Biochemist: The site to be bound, on a RusA family crossover junction endodeoxyribonuclease from Neisseriaceae, is mostly greasy, yet one aspartate stands beside it in a glycine-rich loop. Here are the two proteins, each numbered sequentially along its chain, not by an antibody scheme.

Target: MILLPYPISTNRYWRTFRGMTVVSKEAKAYKEQVAQIAQLSGCIKHNGDVSIDITLYPKRNKDGSPNAKVMDLDNCLKVVLDALQGVAYDNDKQIKRINARYGQEPKDGGAVFVVIEAFQAV

Starting nanobody: QVQLVETGGGLVQTGGSLRLSCKASGRGLKYFSFGWFRQAPGKERDFVAKISWDGDYTTYADSVKGRFTISRDNASNMVYLLMNNLKPEDTAVYYCAAVVYYPGDAGSASDYNYWGQGTQVTVSS

In silico complex, binder last:
Amino acid sequence: MILLPYPISTNRYWRTFRGMTVVSKEAKAYKEQVAQIAQLSGCIKHNGDVSIDITLYPKRNKDGSPNAKVMDLDNCLKVVLDALQGVAYDNDKQIKRINARYGQEPKDGGAVFVVIEAFQAV
Amino acid sequence: QVQLVETGGGLVQTGGSLRLSCKASGRGLKYFSFGWFRQAPGKERDFVAKISWDGDYTTYADSVKGRFTISRDNASNMVYLLMNNLKPEDTAVYYCAAVVYYPGDAGSASDYNYWGQGTQVTVSS
């Protein structure tokens, strides 16, 4: 169970260079933050298949209300799952189940709550 | 593993000022949020202030707003509580606390994983 920083936008994470998609400087910084926070939180790398639960919390406005400009869940997934590669798993092919939702409680600066568990096929 | 050591407590008269310091040691300290709590005799540990890991978000208990200021210096791994206009009801043992990240409403002592030994602040009439 890990709390991670609110993701940067996909447009800031990946840049287009000569028709190719490349990882930005901002993305490398976000990946480093995610790696450090996850390791300090006791996250171990899974060698097998995983199930991932993600909850995206909006940023808290000064009046305490949730910020209306919350990132789309699919964009959140793209950034967070990329940033967890090499930290929680080696390869996104290991991910066999994804659950994603919005949290209602706003957080200072926003947050992403991640639960990673071994996946057992039924 | 994180260790926290508070200093700067003491005896001060009503209306006076003190600055508490918390020296943090350990790995990845820049990714930690810090808080100050206080405990008066026979009472539970009460929230005083918190500062987020990036320093951008601070929160104060209503009883100390406008009088206390939390800050951090990542270069020295220090967390400070500047206490102005002290009152007798501020008398307590003050504790520094830490948790990895934590962007939420950290007013509960149970949200923090690491604690210092505390420093006594006594405010006389």

Biochemist: That aspartate is Asp108 of the target. What meets it, and what surrounds it?

Structural biologist: Lys50 in the binder's CDR2 forms a salt bridge with it, and Tyr57, also CDR2, packs on Asp108 and Gly109 and hydrogen-bonds to the backbone of Gly109. Nearby, target helix residues Gln33, Gln36, Ile37 and Leu40 take Tyr31 and Phe32 of CDR1 and Trp53 of CDR2. CDR3 supplies Val100, against Ile37 and Leu40, and Tyr101, against Leu3, Leu4, Pro5 and Ile37. All of this, and every effect discussed below, is a plausible but unverified prediction from a structural model.

Biochemist: The starting design is the first reference. True or false: compared with it, Tyr101→Phe + Asp105→Pro, both in CDR3, changes binding to the target very little.

Structural biologist: False; binding is predicted to improve. Phe101 keeps all of Tyr101's contacts and adds target Ala111. Asp105 sits close to the target's Glu105, a like charge, whereas Pro105 only skims that residue. Losing a hydroxyl in a greasy pocket and a repulsion at its edge could both help, but the two changes aren't separated. Both substitutions are carried forward.

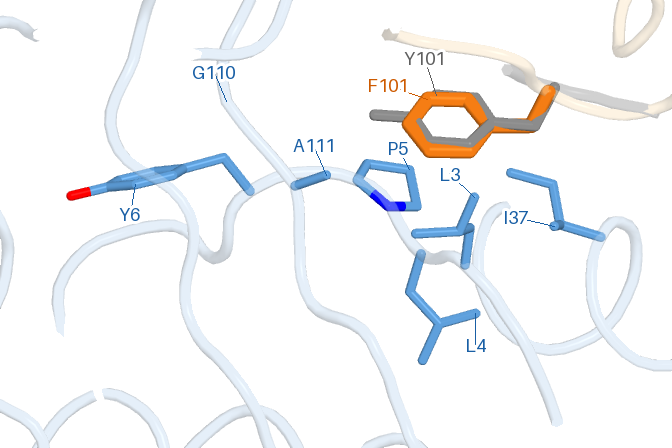
Close-up of Tyr101→Phe, with the old side chain gray, the new one orange, and target residues including Leu3, Leu4, Pro5, Ile37 and Ala111 in blue. In every panel, a dashed line is a polar contact in that particular model; the text goes by what most predictions agree on, which may be fewer bonds.

Biochemist: Any binding benefit from Phe32→Tyr in CDR1 + Asp56→Lys in CDR2?

Structural biologist: Yes, a predicted benefit. Tyr32 packs on the target's Leu40 just as Phe32 does, and residue 56 has no steady target contact either as Asp or as Lys. The contacts therefore don't explain the gain, and neither substitution can claim it. Both join the reference.

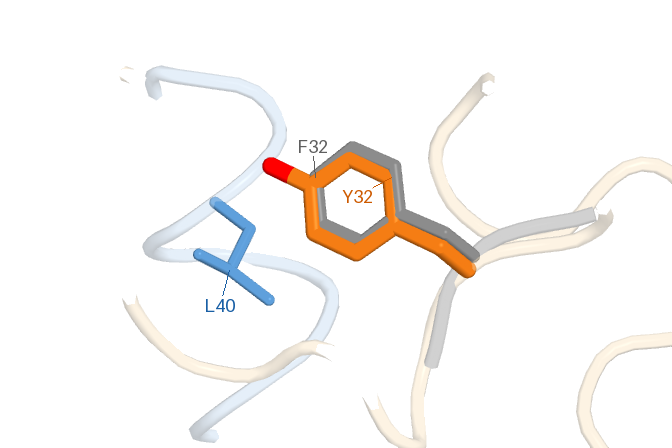
Close-up of Phe32→Tyr beside target Leu40.

Biochemist: We are deciding which designs to keep. Should the Tyr31→Gln + Phe101→Trp mutant bind the target worse than the reference?

Structural biologist: Yes, far worse, by prediction. Gln31 gains hydrogen bonds to the target's Gln33 and Gln36 but no longer packs on Gln33 or Ile37. Trp101 keeps all of Phe101's packing and adds a hydrogen bond to the backbone of Leu3. Elsewhere, Lys50 loses its salt bridge with Asp108, and Pro103 in CDR3 loses both its packing on Lys107 and its backbone hydrogen bond with Asp108. Tyr102 picks up contacts with Leu3, Lys107 and Asp108. The new polar contacts probably don't repay the lost aromatic packing and charge pairing. The reference stays as it is.

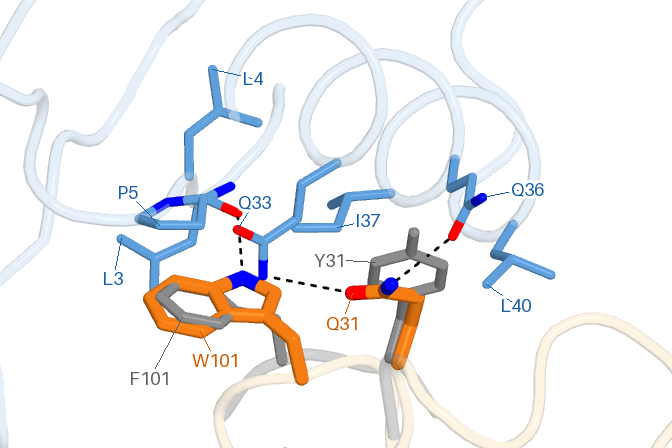
Close-up of Phe101→Trp and Tyr31→Gln, with target Leu3, Leu4, Pro5, Gln33, Gln36, Ile37 and Leu40.

Biochemist: Should Gly28→Leu in CDR1 + Trp53→Ser in CDR2 be considered a downgrade from the reference?

Structural biologist: Yes, a downgrade in the predictions, though a less severe one than the previous mutant. Leu28 packs on the target's Gln36 and Leu40, where Gly28 makes only marginal contact with Leu40. Ser53, however, has no steady contact, while Trp53 packs on Gln33, and Phe101 loses Ala111. Serine is probably too small to replace the tryptophan, and the new leucine contacts don't make up the difference. Neither substitution is kept.

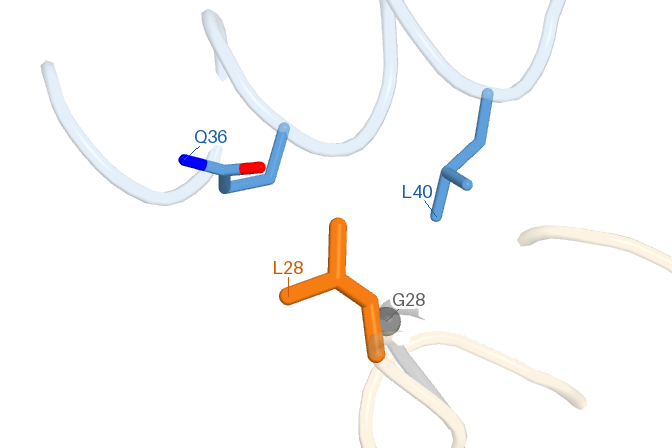
Close-up of Gly28→Leu, with target Gln36 and Leu40.

Biochemist: True or false: Tyr102→Gly + Ala106→Leu + Ala109→Glu, all in CDR3, changes binding very little compared with the reference.

Structural biologist: False; binding is expected to improve. Yet none of the three positions has a steady target contact before or after, and the only listed change is a loss, Pro105's packing on the target's Arg60. The interface gives no reason for the gain. An effect on the loop itself is possible, but nothing here shows it. All three substitutions enter the reference.

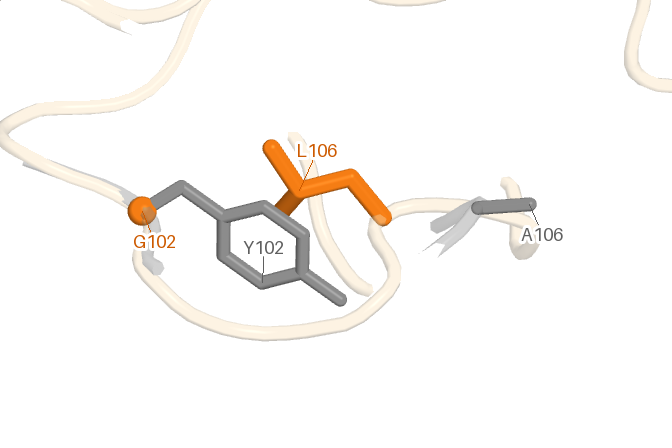
Close-up of Tyr102→Gly and Ala106→Leu, with no target residue close enough to be drawn.

Biochemist: Any binding benefit from Tyr31→Arg + Tyr32→Ala, neighbors in CDR1?

Structural biologist: None; it's a liability, and a large one, in the predictions. In the reference, Tyr31 packs on Gln33, Gln36, Ile37 and Leu40, and Tyr32 also covers Leu40. The model finds no trustworthy placement for the mutant, so its new contacts can't be read. Replacing two aromatic rings with a charged chain and a methyl group plausibly strips the cover from this helix, but the pair can't be split. The reference is unchanged.

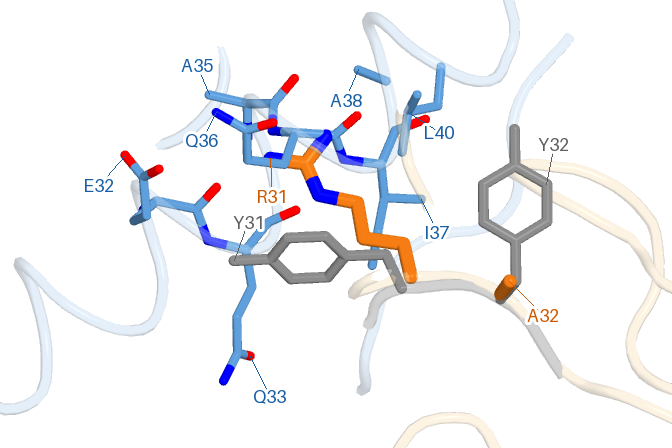
Close-up of Tyr31→Arg and Tyr32→Ala, the mutant laid onto the earlier design's pose, with target residues including Gln33, Gln36, Ile37 and Leu40.

Biochemist: Would you keep Val100→Ile + Pro103→Asp, both in CDR3, or should it bind worse than the reference?

Structural biologist: Worse than the reference, and by a wide predicted margin. In the reference, Pro103 packs on Leu3, Lys107 and Ala111 and shares a backbone hydrogen bond with Asp108. Asp103 keeps only the Lys107 packing, and its side chain hydrogen-bonds to Asp108's backbone while lying near that residue's like charge. Ile100 holds Leu40 but loses Ile37. Tyr32 also loses Leu40, and Tyr57 its hydrogen bond to Gly109, while Trp53 gains Pro5. An acid beside Asp108 is a likely part of the trouble. Neither substitution is adopted.

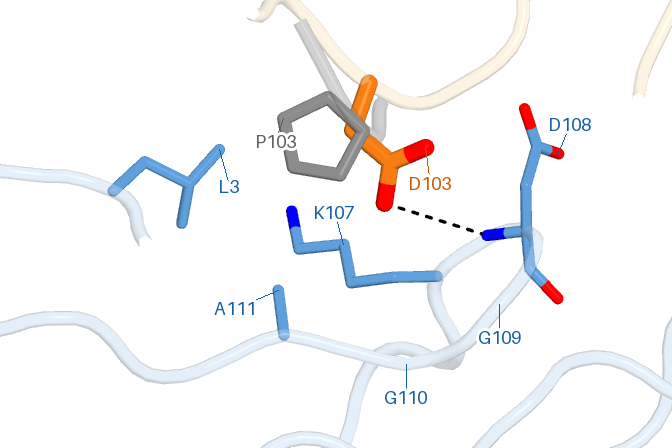
Close-up of Pro103→Asp, with target Leu3, Lys107, Asp108, Gly109, Gly110 and Ala111.

Biochemist: Is Tyr57→Arg in CDR2 + Phe101→Tyr in CDR3 a downgrade from the reference?

Structural biologist: Yes, a steep one in the predictions. Arg57 forms a salt bridge with the target's Asp108 but gives up Tyr57's packing on Gly109 and the hydrogen bond to its backbone. Tyr101 keeps Leu3, Leu4, Pro5 and Ile37 but loses Ala111, and Trp53 lets go of Gln33. Since Lys50 already pairs with Asp108, a second positive charge may add little. The reference keeps Tyr57 and Phe101.

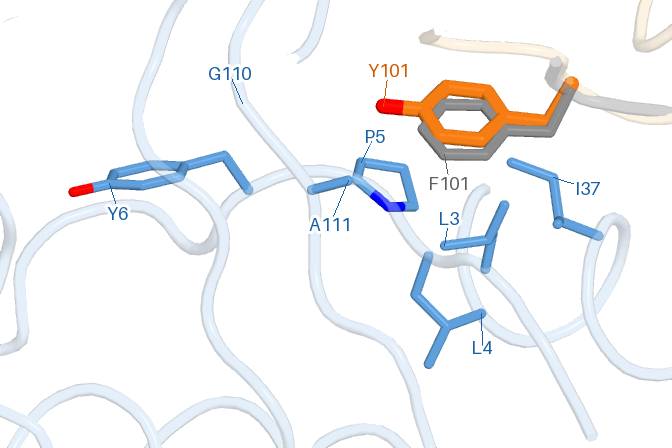
Close-up of Phe101→Tyr, with target residues including Leu3, Leu4, Pro5, Ile37 and Ala111.

Biochemist: True or false: Tyr31→Thr + Tyr57→His changes binding very little compared with the reference.

Structural biologist: False; binding is predicted to deteriorate badly. The substitutions touch two separate anchors, Tyr31 on the Gln33 to Leu40 helix face and Tyr57 on the Asp108 and Gly109 loop. The modelled pose is too uncertain to show what Thr31 or His57 does. Threonine is much smaller than tyrosine and has no ring, which probably hurts at 31, but the share of each change is unknown. The reference stands.

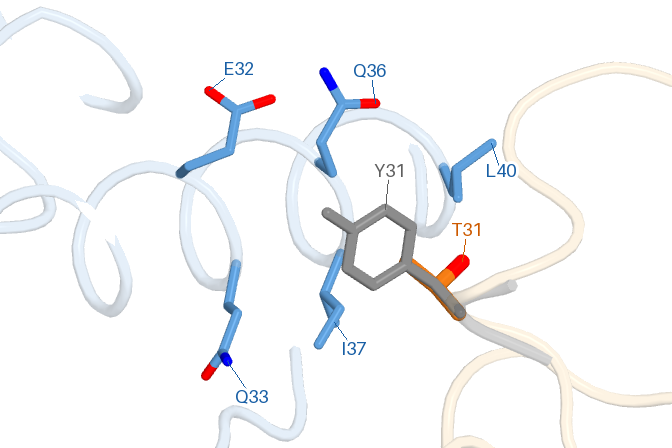
Close-up of Tyr31→Thr, the mutant laid onto the earlier design's pose, with target Glu32, Gln33, Gln36, Ile37 and Leu40.

Biochemist: Any binding benefit from Phe101→Leu + Gly104→Asp in CDR3?

Structural biologist: None is predicted; this mutant ranks far below the reference. Leu101 still packs on Leu3, Leu4, Pro5 and Ile37 but loses Ala111. Asp104 packs on the target's Lys107, where Gly104 only grazes the loop. Meanwhile Pro103 loses its backbone hydrogen bond with Asp108, Val100 loses Ile37, and Trp53 trades Gln33 for Pro5. Leucine is greasy enough but lacks the flat ring, which may be why it fills the pocket less well. Neither substitution is carried on.

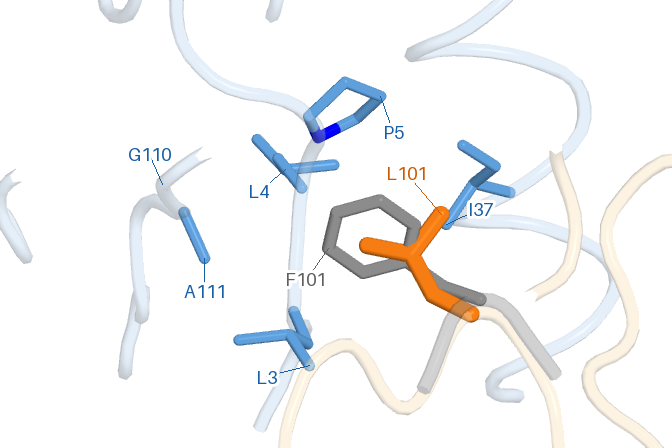
Close-up of Phe101→Leu, with target Leu3, Leu4, Pro5, Ile37, Gly110 and Ala111.

Biochemist: Should the Tyr31→Arg + Tyr57→Phe mutant bind the target worse than the reference?

Structural biologist: Yes, much worse, as modelled. There is again no dependable pose, so the contacts of Arg31 and Phe57 are unknown. Phenylalanine keeps the ring at 57 but can't make the side-chain hydrogen bond that Tyr57 makes to Gly109's backbone, and arginine puts a charge where Tyr31 covers Ile37 and Leu40. Either could be costly. The reference remains.

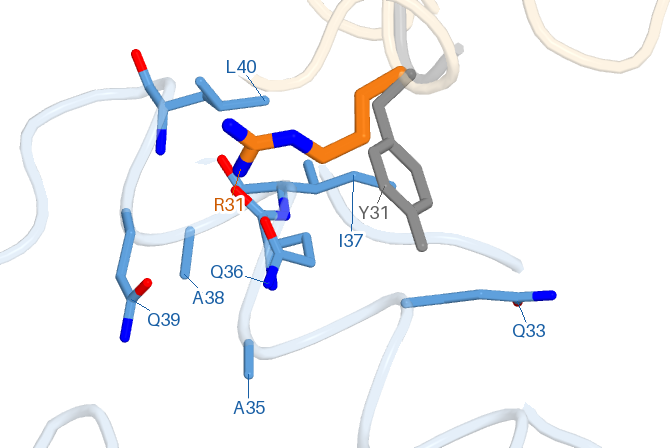
Close-up of Tyr31→Arg, the mutant laid onto the earlier design's pose, with target residues including Gln33, Gln36, Ile37 and Leu40.

Biochemist: Is Trp53→Tyr in CDR2 + Asn113→Ser in CDR3 a downgrade, or a lateral move?

Structural biologist: A downgrade, and a large one by prediction. Trp53 packs on the target's Gln33, while Asn113 has no steady contact to lose. The mutant's pose is unreliable, so Tyr53 can't be examined directly. Tyrosine's smaller ring may cover less of the surface, though Asn113→Ser isn't ruled out as a contributor. Trp53 and Asn113 stay.

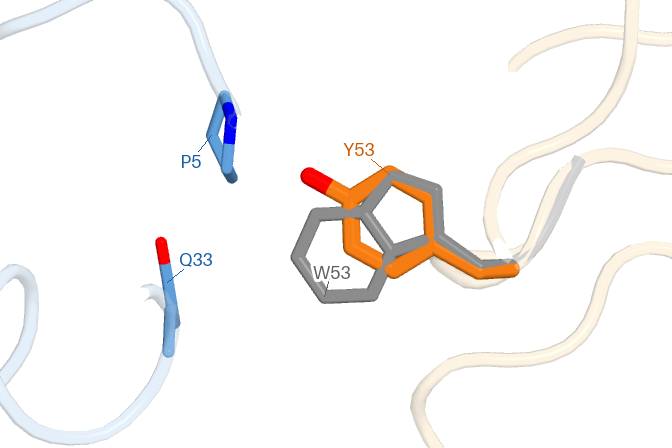
Close-up of Trp53→Tyr, the mutant laid onto the earlier design's pose, with target Pro5 and Gln33.

Biochemist: True or false: Tyr57→Ile + Val100→Ile changes binding very little compared with the reference.

Structural biologist: False; binding is expected to fall sharply. Ile57 still packs on the target's Asp108 but loses Gly109 and the hydrogen bond to its backbone. Ile100 keeps Leu40 and loses Ile37. An aliphatic side chain can't replace tyrosine's polar contact, a likely part of the loss. The reference is untouched.

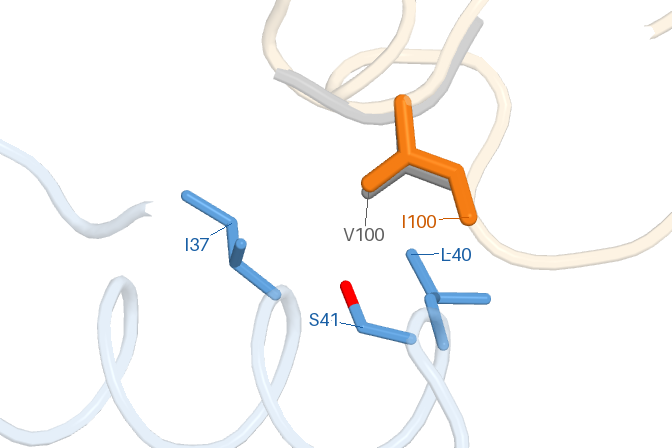
Close-up of Val100→Ile, with target Ile37, Leu40 and Ser41.

Biochemist: Any binding benefit from Tyr31→Pro in CDR1 + Pro105→Thr in CDR3?

Structural biologist: None; the predictions make it a serious liability. Pro31 still packs on Ile37 and Leu40 but drops Gln33 and Gln36. Thr105 stays marginal, near the target's Arg60 but no longer Glu105, and Trp53 gains Pro5. Proline is probably too small to span what the tyrosine ring covers. Neither substitution is kept.

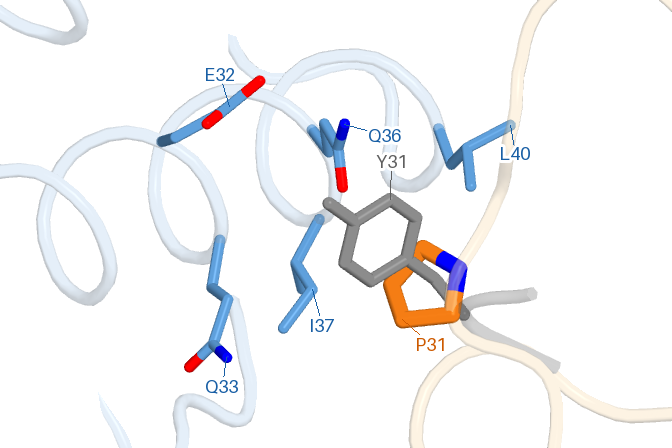
Close-up of Tyr31→Pro, with target Glu32, Gln33, Gln36, Ile37 and Leu40.

Biochemist: And Gly28→Leu + Tyr57→Ile: should it bind worse than the reference?

Structural biologist: Yes, far worse, by prediction. Ile57 has no steady target contact here, so Tyr57's packing and hydrogen bond both vanish. Leu28 doesn't settle on the target either, although it does in the mutant with Trp53→Ser. Val100 also loses Ile37. Losing tyrosine's ring and polar group together is the likeliest reason. The reference stays.

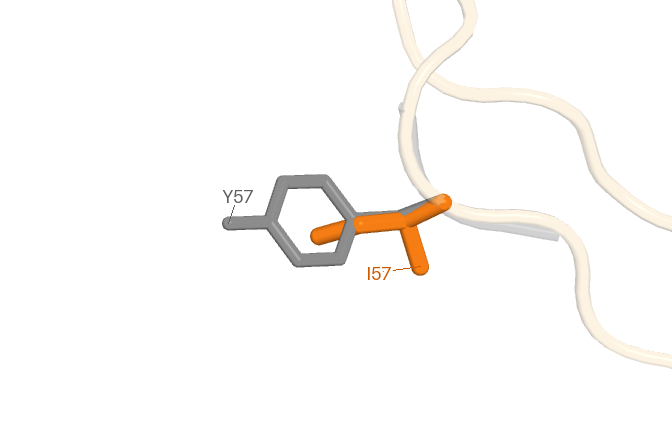
Close-up of Tyr57→Ile, the old binder laid onto the new pose, with no target residue close enough to be drawn.

Biochemist: Which design stands at the end?

Structural biologist: The one with Phe32→Tyr, Asp56→Lys, Tyr101→Phe, Tyr102→Gly, Asp105→Pro, Ala106→Leu and Ala109→Glu. It is predicted to bind far better than the starting design, with a confidently modelled interface.

Best design: QVQLVETGGGLVQTGGSLRLSCKASGRGLKYYSFGWFRQAPGKERDFVAKISWDGKYTTYADSVKGRFTISRDNASNMVYLLMNNLKPEDTAVYYCAAVVFGPGPLGSESDYNYWGQGTQVTVSS

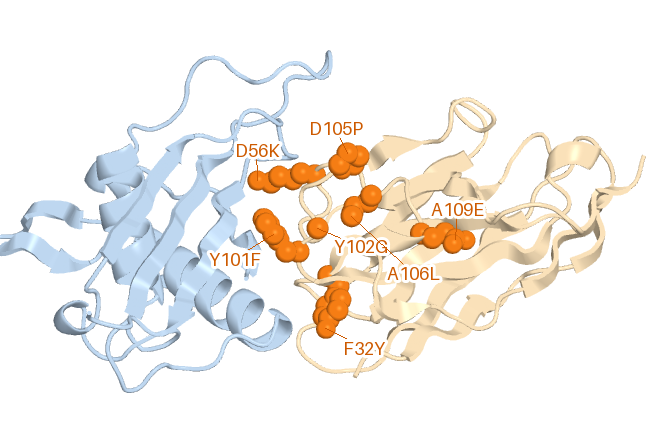
The whole final complex, target pale blue and binder pale orange, with the side chains that differ from the start as orange spheres.

Biochemist: So what does this target want from a binder?

Structural biologist: The predictions favor aromatic cover over the helix and the greasy pocket, with polar contacts at the Asp108 loop. At 31, keep tyrosine: Gln, Arg, Thr and Pro all appear in much weaker mutants, though always with a second change. At 101, phenylalanine suits Leu3, Leu4, Pro5, Ile37 and Ala111; Trp, Tyr and Leu each appear in a losing pair. At 53, tryptophan is favored over Ser or Tyr.

At 57, tyrosine combines packing with a hydrogen bond to Gly109, and Arg, His, Phe and Ile all coincide with large losses. Lys50 supplies the positive charge for Asp108, so avoid placing an acid at 103, where proline fits. Keep valine at 100, since isoleucine loses Ile37 both times, though never tested alone. At 32, an aromatic ring covers Leu40, and both Phe and Tyr manage that.

Biochemist: And the positions away from the contacts?

Structural biologist: Treat them with humility. The changes at 56, 102, 106 and 109 arrive in improved designs, but no contact explains them and none is tested alone. Leucine at 28 is no safe addition either, as both mutants carrying it are predicted to lose ground, each alongside the loss of a key aromatic.